Side-chain substitutions in a nanobody against TusA

The target was the sulfur carrier protein TusA from Escherichia coli O157:H7.

Target sequence: MTDLFSSPDHTLDALGLRCPEPVMMVRKTVRNMQPGETLLIIADDPATTRDIPGFCTFMEHELVAKETDGLPYRYLIRKGG

Starting nanobody, numbered sequentially along the chain: DVQLVESGGGLVQPGGSLRLSCAASGFVSSLNFMGWFRQAPGKEREFIGAILLRLGEIFYAVSVKGRFTISRDNSKNTLYLQMNSLRPEDTAVYYCAAGIGVISRRAEWYDYWGQGTLVTVSS

Computed backbone of the complex, before any changes:
């Protein structure tokens, strides 16, 4: 799993942010990405364990991987389209 | 506002080593990340690597992984690039970059840039 998280196209540090700020920053970031690019999200708000997968589902982005067993949480997503 | 000043560039033989420095000043507490790009003649700026300042986590481009090392001196707001096993292909102007948003492999995502320091690797 380390190689999946080691070469993202973009990385967002969302530590210390709380709902709704992490998913709002993710949406803003993804809007400016090109289709097929990846975003690593680093977060510590438990709400992100639901919000980021939900964002990917509703916006038709791919949740490539996640590590949420301990802090910080890590999500790798790929922009659809 | 943030100012970035690179230093340490020069002429080095293939196989040699060189360490670049980037001193940050101004509103440095607002920065979320710092990193390095390079630009060879006639090419676009190429991402080398960057550090998330809060976590200390470092991301490298595949082309330099294992040969280049990023480090920092928090007390001096200084970012370093240690370049080992240098090749003629590493010849470029090296730029320090920083921002408050997202680390990216694409240069247009960075808010602040230094003037650049030239590294020439010549046999």
């Amino acid at each position: 799993m380390t190689d999946l998280f080691s070469s993202p196209d973009h990385t967002l540090d969302a530590l210390g942010l709380r709902c709704p700020e992490p998913v709002m920053m993710v949406r803003k970031t993804v809007r400016n990405m090109q289709p097929g690019e990846t975003l690593l999200i680093i977060a510590d708000d438990p709400a992100t364990t639901r919000d980021i997968p939900g964002f990917c589902t509703f916006m038709e982005h791919e949740l490539v991987a996640k590590e949420t067993d301990g802090l910080p949480y890590r999500y790798l997503i790929r922009k659809g389209g | 506002d943030v100012q970035l000043v690179e230093s340490g560039g020069g002429l080095v033989q293939p196989g040699g080593s060189l360490r670049l420095s980037c001193a940050a000043s101004g509103f440095v507490s607002s920065l979320n990340f710092m990193g390095w790009f390079r630009q060879a003649p006639g090419k676009e700026r190429e991402f080398i690597g960057a550090i998330l300042l809060r976590l200390g986590e470092i991301f490298y481009a595949v082309s330099v992984k294992g040969r280049f090392t990023i480090s920092r001196d928090n007390s001096k707001n200084t970012l370093y690039l240690q370049m080992n096993s240098l090749r003629p292909e590493d010849t470029a102007v090296y730029y320090c970059a920083a921002g408050i948003g997202v680390i990216s492999r694409r240069a247009e995502w960075y808010d602040y840039w230094g003037q650049g320091t030239l590294v020439t690797v010549s046999s």

Every structure and binding effect described here was predicted by computation, not measured.

The first variant made the substitution E57L in the binder's CDR2 loop, where E57 had formed a salt bridge with target R74. Computed binding went up slightly. L57 only grazed target I42, while binder L52 gained packing against target D13, so the salt bridge appeared dispensable. This variant became the template, the design on which further substitutions were made.

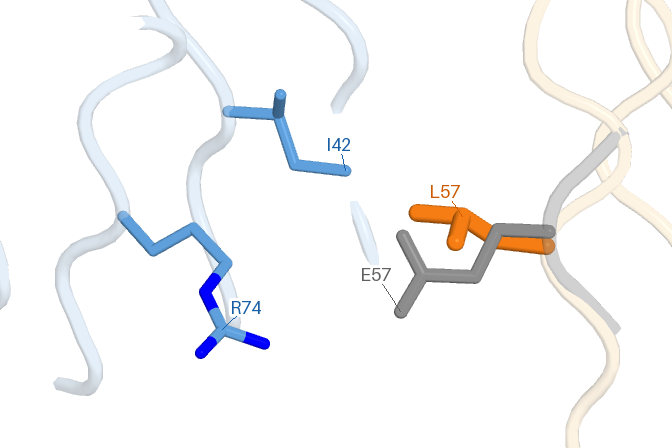
E57L near target I42 and R74, with the old side chain gray, the new one orange and target residues blue. Dashes in these pictures mark polar contacts in a single prediction; the text follows the consensus of the predictions, so the two can differ.

Next came V102T and I103M in CDR3. V102 had rested against target H10, T11, L12 and T29, and I103 had shared a backbone hydrogen bond with target T11. The pair was predicted to improve binding greatly and was carried forward. T102 kept valine's contacts and added a hydrogen bond to target T29, while M103 kept the backbone bond and added packing on target T11. Either gain could have contributed.

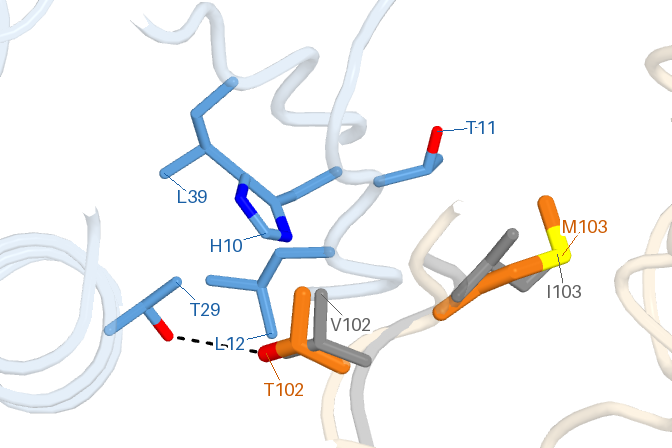
V102T and I103M with target H10, T11, L12, T29 and L39.

T102N then replaced the threonine lying against target H10, T11, L12 and T29, and R105Y replaced a CDR3 arginine that packed and paired backbones with target D9. This variant came out far behind in the prediction. N102 still hydrogen-bonded to target T29 but packed only on L12. Y105 kept the old contacts and reached target H10 and E37, while binder R106 lost its salt bridge to E37. Either loss might have been costly, and the template stood.

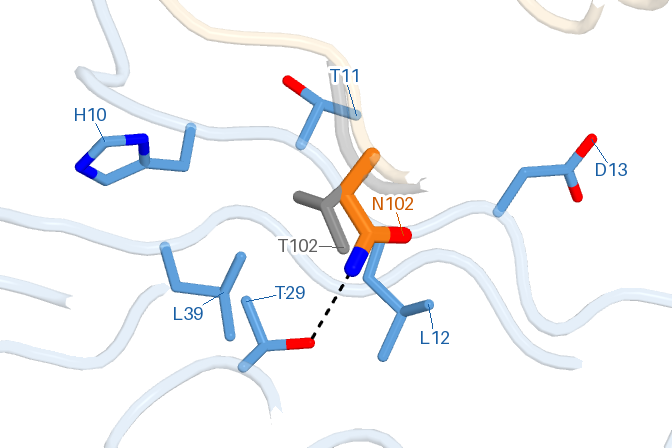
T102N with target H10, T11, L12, D13, T29 and L39.

S29F and F33Y altered CDR1 residues with no stable target contact, and the accompanying L55I altered a CDR2 leucine lying against target L15 and I42. The combination was slightly superior by the score and became the template. F29 and Y33 made no lasting contact, and I55 only brushed target D13, L15 and I42. Binder L52 gained packing on target T11, and binder R106 a hydrogen bond to target Q34, so the benefit may have been indirect.

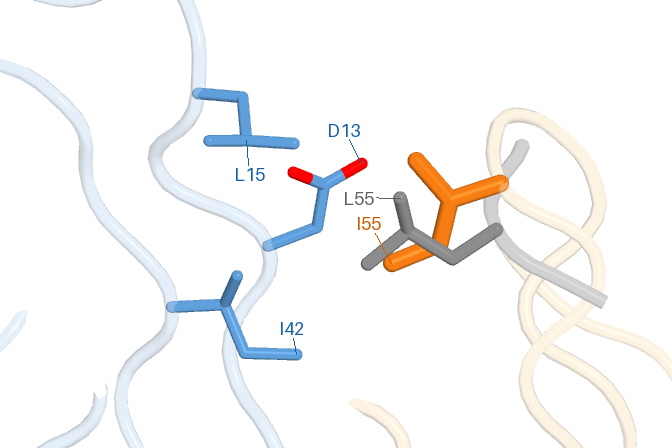
L55I with target D13, L15 and I42.

Another variant paired T102N, at the site touching target H10, T11, L12 and T29, with W109M in CDR3. The tryptophan had covered target H10, T29, N32 and M33. Computed binding went down sharply, and both substitutions were dropped. N102 again retained only its packing on target L12 and its bond to T29, and M109 found no stable partner. Reduced packing at both positions was the likely cause.

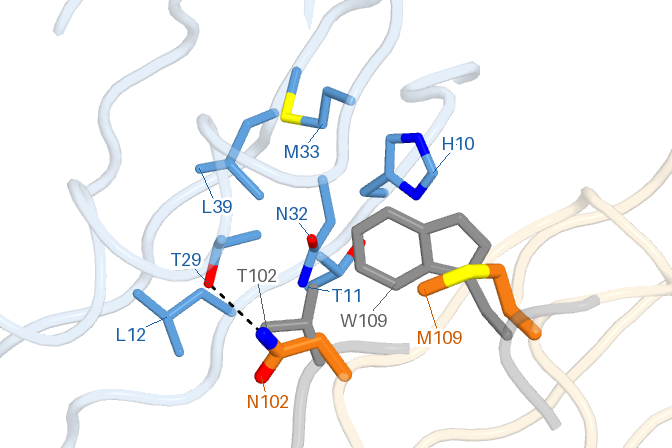
T102N and W109M with target H10, T11, L12, T29, N32 and M33.

F29S in CDR1 and E108D in CDR3 changed residues without persistent target contacts. They were predicted to be harmless but offered no gain, so the template stayed. Neither new residue engaged the target, and the loss of a hydrogen bond from binder R54 to the backbone of target L15 seemed tolerable.

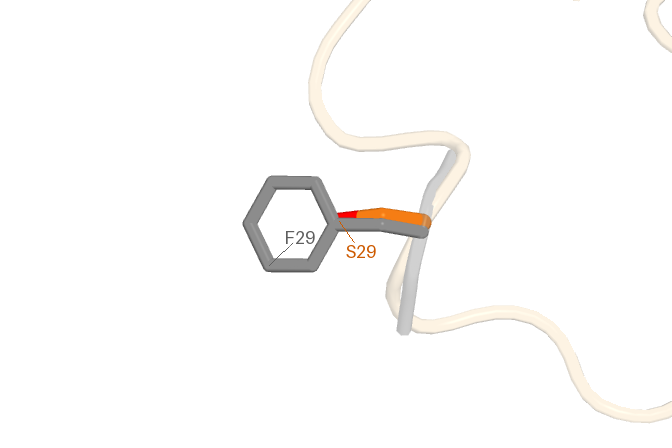
F29S, with no target residue close enough to draw.

L31I, M103F and W109Y were tried together. L31 in CDR1 had no regular partner, M103 had held target T11, and W109 had spanned target H10, T29, N32 and M33. The variant was far inferior by the score and was discarded. I31 remained unengaged, and F103 preserved methionine's contacts. Y109 hydrogen-bonded to the backbone of target N32 but packed only on H10. The smaller ring may have covered too little surface, although its effect was not isolated.

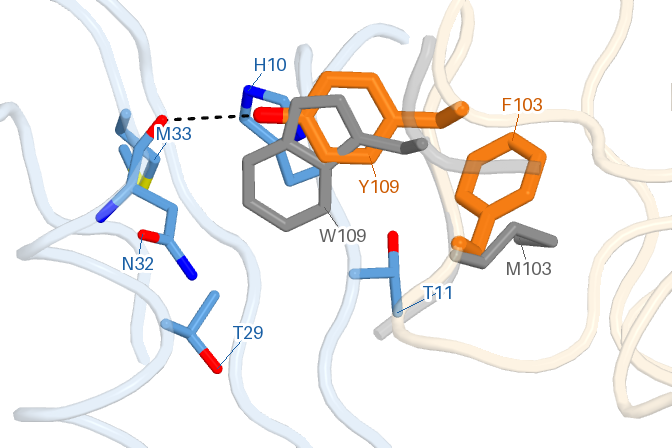
W109Y and M103F with target H10, T11, T29, N32 and M33.

T102D was combined with R106S in CDR3. T102 had contacted target H10, T11, L12 and T29, while R106 had touched target H10 and Q34 and formed a salt bridge with E37. These substitutions were predicted to impair binding severely and were not kept. D102 held only target T29, and S106 scarcely reached target H10 and E37. Placing a charge in a packed site while removing an ion pair plausibly accounted for the decline.

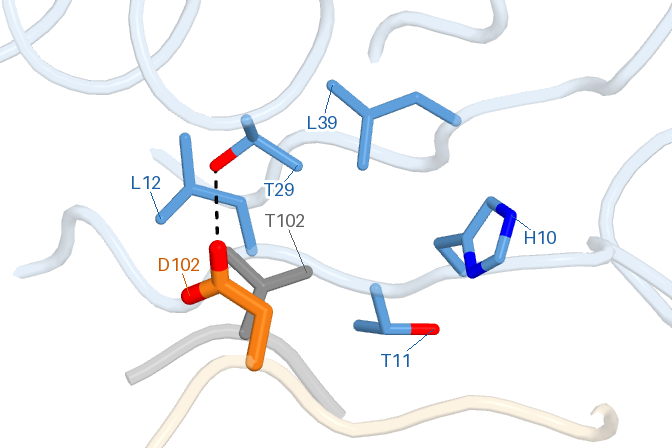
T102D with target H10, T11, L12, T29 and L39.

F29S, G56D and I100T changed one residue in each CDR, none in sustained contact with the target. Computed binding stayed about level, and the template was retained. The replacements made no such contact either, which probably explained why greater polarity was tolerated.

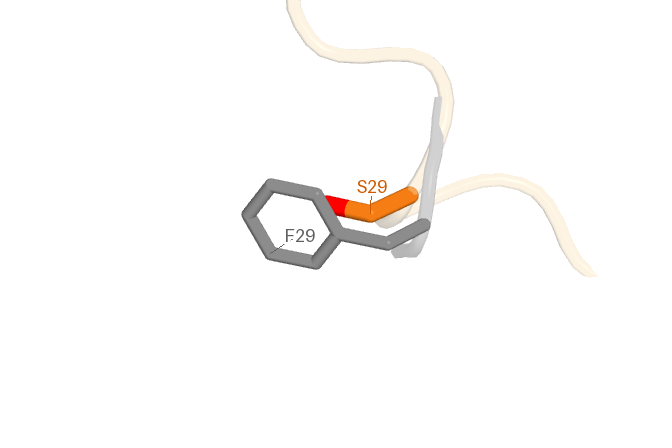
F29S, shown without target residues because none lay near enough.

A related variant joined F29S and I100T to Y33F, again at positions lacking a stable target partner. It came out roughly even in the prediction and was not adopted. The new residues stayed unengaged, while binder I55 settled against target L15 and I42. Because positions 29 and 33 had both reverted to their starting residues, the earlier CDR1 substitutions appeared to matter little.

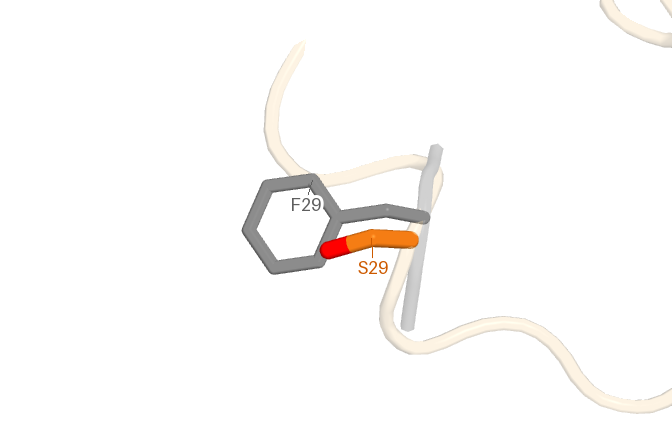
The F29S site, with no target residue in drawing range.

R106K alone replaced the arginine that packed on target H10 and Q34, hydrogen-bonded to Q34 and paired with E37. The substitution was predicted to be neutral, and arginine stayed in the template. K106 packed against target E37 and preserved the salt bridge while giving up the other contacts. Positive charge therefore seemed more important here than arginine's particular shape.

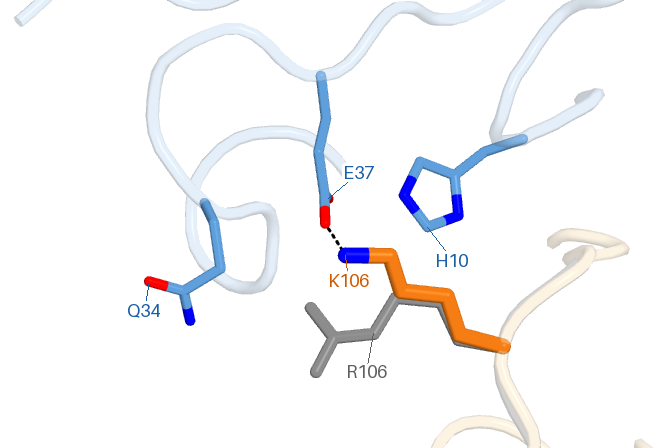
R106K with target H10, Q34 and E37.

V28I, at a CDR1 position with no lasting contact, accompanied M103L and W109F. M103 had lain against target T11, and W109 against target H10, T29, N32 and M33. Computed binding went down, leaving the template in place. I28 stayed unengaged, L103 kept only the backbone bond, and F109 reached target H10 and N32 but not T29 or M33. Thinner packing at either CDR3 position could have been responsible.

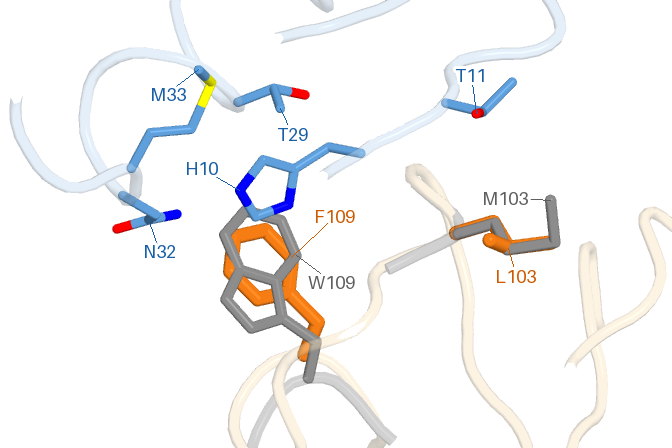
W109F and M103L with target H10, T11, T29, N32 and M33.

T102D was then made by itself, replacing the threonine nestled among target H10, T11, L12 and T29. It was predicted to be harmful and was rejected. D102 kept the hydrogen bond to target T29 and packing on L12 and T29, but lost H10 and T11. The bond evidently did not suffice. Aspartate lacks threonine's methyl group and is costly to remove from water, and both features probably suited this site poorly.

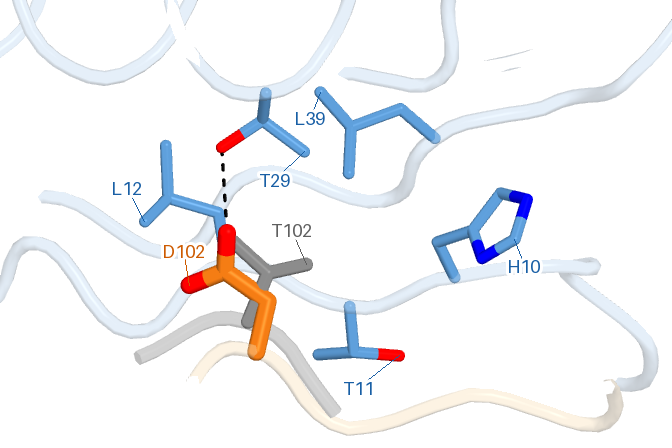
T102D beside target H10, T11, L12, T29 and L39.

I100T was also tested alone, at a CDR3 position with no consistent target contact. The variant was about equal by the score, so the template did not change. T100 likewise found no partner, suggesting that the interface did not need a large hydrophobic residue there.

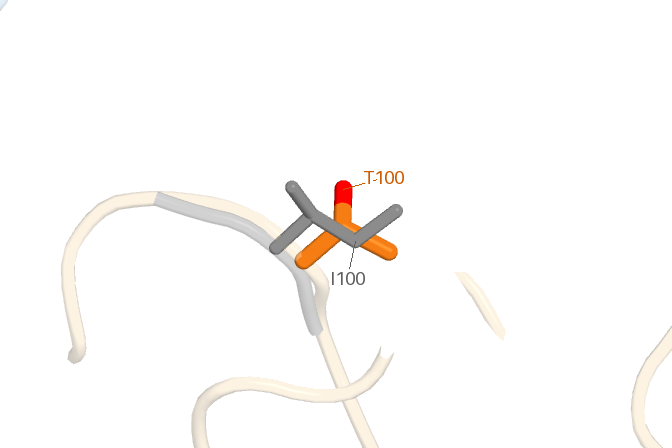
I100T, with no target residue near enough to show.

I100P and A107P placed prolines at CDR3 positions without stable contacts, while W109F replaced the ring covering target H10, T29, N32 and M33. The variant fell far behind in the prediction and was set aside. F109 again touched only target H10 and N32, and neither proline engaged the target. Proline restricts the backbone, so a strained loop may have compounded the lost packing.

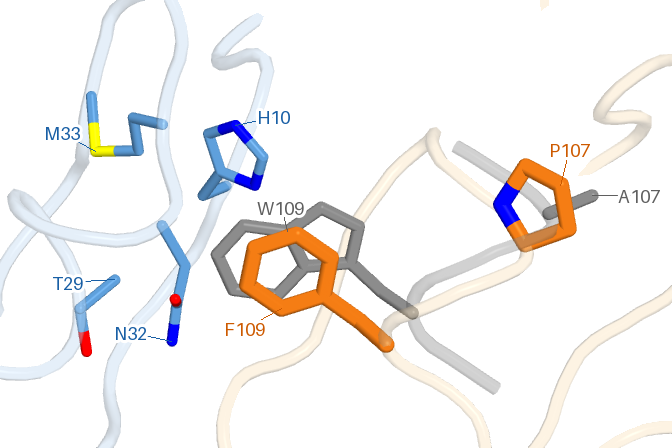
W109F and A107P with target H10, T29, N32 and M33.

I100T, T102V and M103E were combined in CDR3. I100 had no regular partner, T102 had touched target H10, T11, L12 and T29, and M103 had packed and paired backbones with target T11. Computed binding dropped steeply, and the template stood. The binder could not be placed reliably on the target, so contacts could not explain the result. An unfavorable charge at position 103 was one possibility.

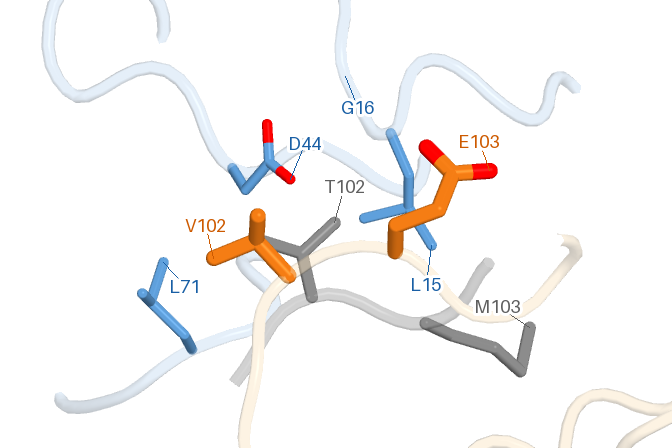
T102V and M103E with target L15, G16, D44 and L71, the old binder overlaid on the new pose.

T102V was also paired with E108D. T102 had packed at its usual site and hydrogen-bonded to target T29, whereas E108 had no persistent contact. Predicted binding was essentially unchanged, and neither substitution was adopted. V102 lost the hydrogen bond but kept the packing on target H10, T11, L12 and T29, suggesting that shape mattered more than the hydroxyl. This pointed indirectly to position 103 in both the earlier large gain and the preceding loss, although that position was never changed alone.

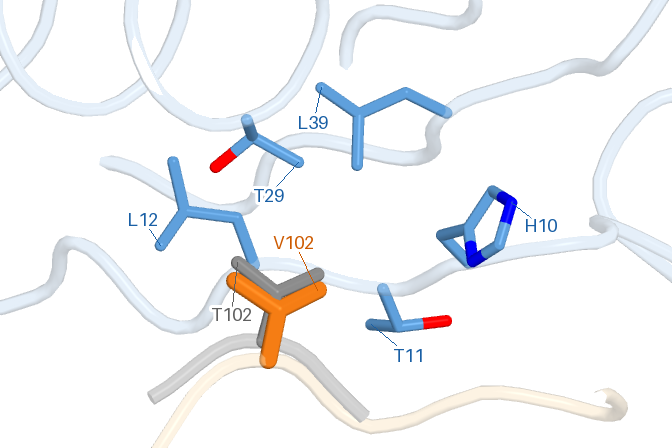
T102V with target H10, T11, L12, T29 and L39.

The best design overall was the fourth variant, carrying S29F, F33Y, L55I, E57L, V102T and I103M. It was far superior to the starting nanobody by the score, and its interface was modelled with confidence.

Final sequence: DVQLVESGGGLVQPGGSLRLSCAASGFVFSLNYMGWFRQAPGKEREFIGAILLRIGLIFYAVSVKGRFTISRDNSKNTLYLQMNSLRPEDTAVYYCAAGIGTMSRRAEWYDYWGQGTLVTVSS

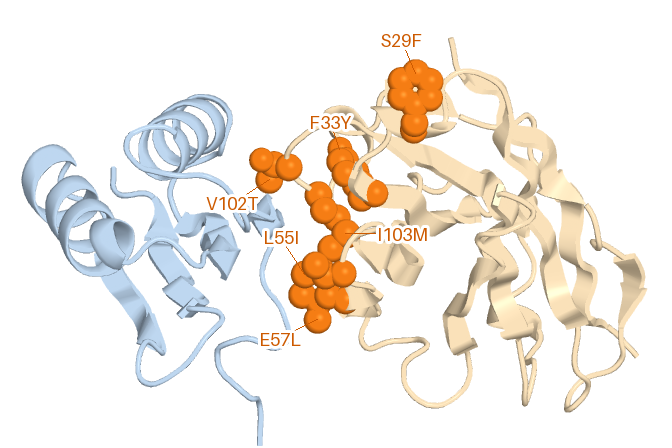
The final complex, with the target pale blue, the binder pale orange and side chains differing from the start as orange spheres.

The predictions favored a binder whose CDR3 paired its backbone with target T11 and D9 through positions 103 and 105, with binder S104 hydrogen-bonding to target H10. Binder position 102 was best served by a small, uncharged, beta-branched residue, threonine or valine. The best designs had methionine at 103 against target T11, tryptophan at 109 across target H10, T29, N32 and M33, and arginine or lysine at 106 opposite target E37. In CDR2, binder R54 paired with target D13, binder L52 and F59 supplied packing around target T11, and leucine was slightly preferred to glutamate at 57.

The predictions disfavored aspartate at binder position 102. Asparagine there, smaller residues at 109, glutamate, leucine or phenylalanine at 103, tyrosine at 105, serine at 106 and prolines in CDR3 also looked worth avoiding, though each was seen only alongside other substitutions.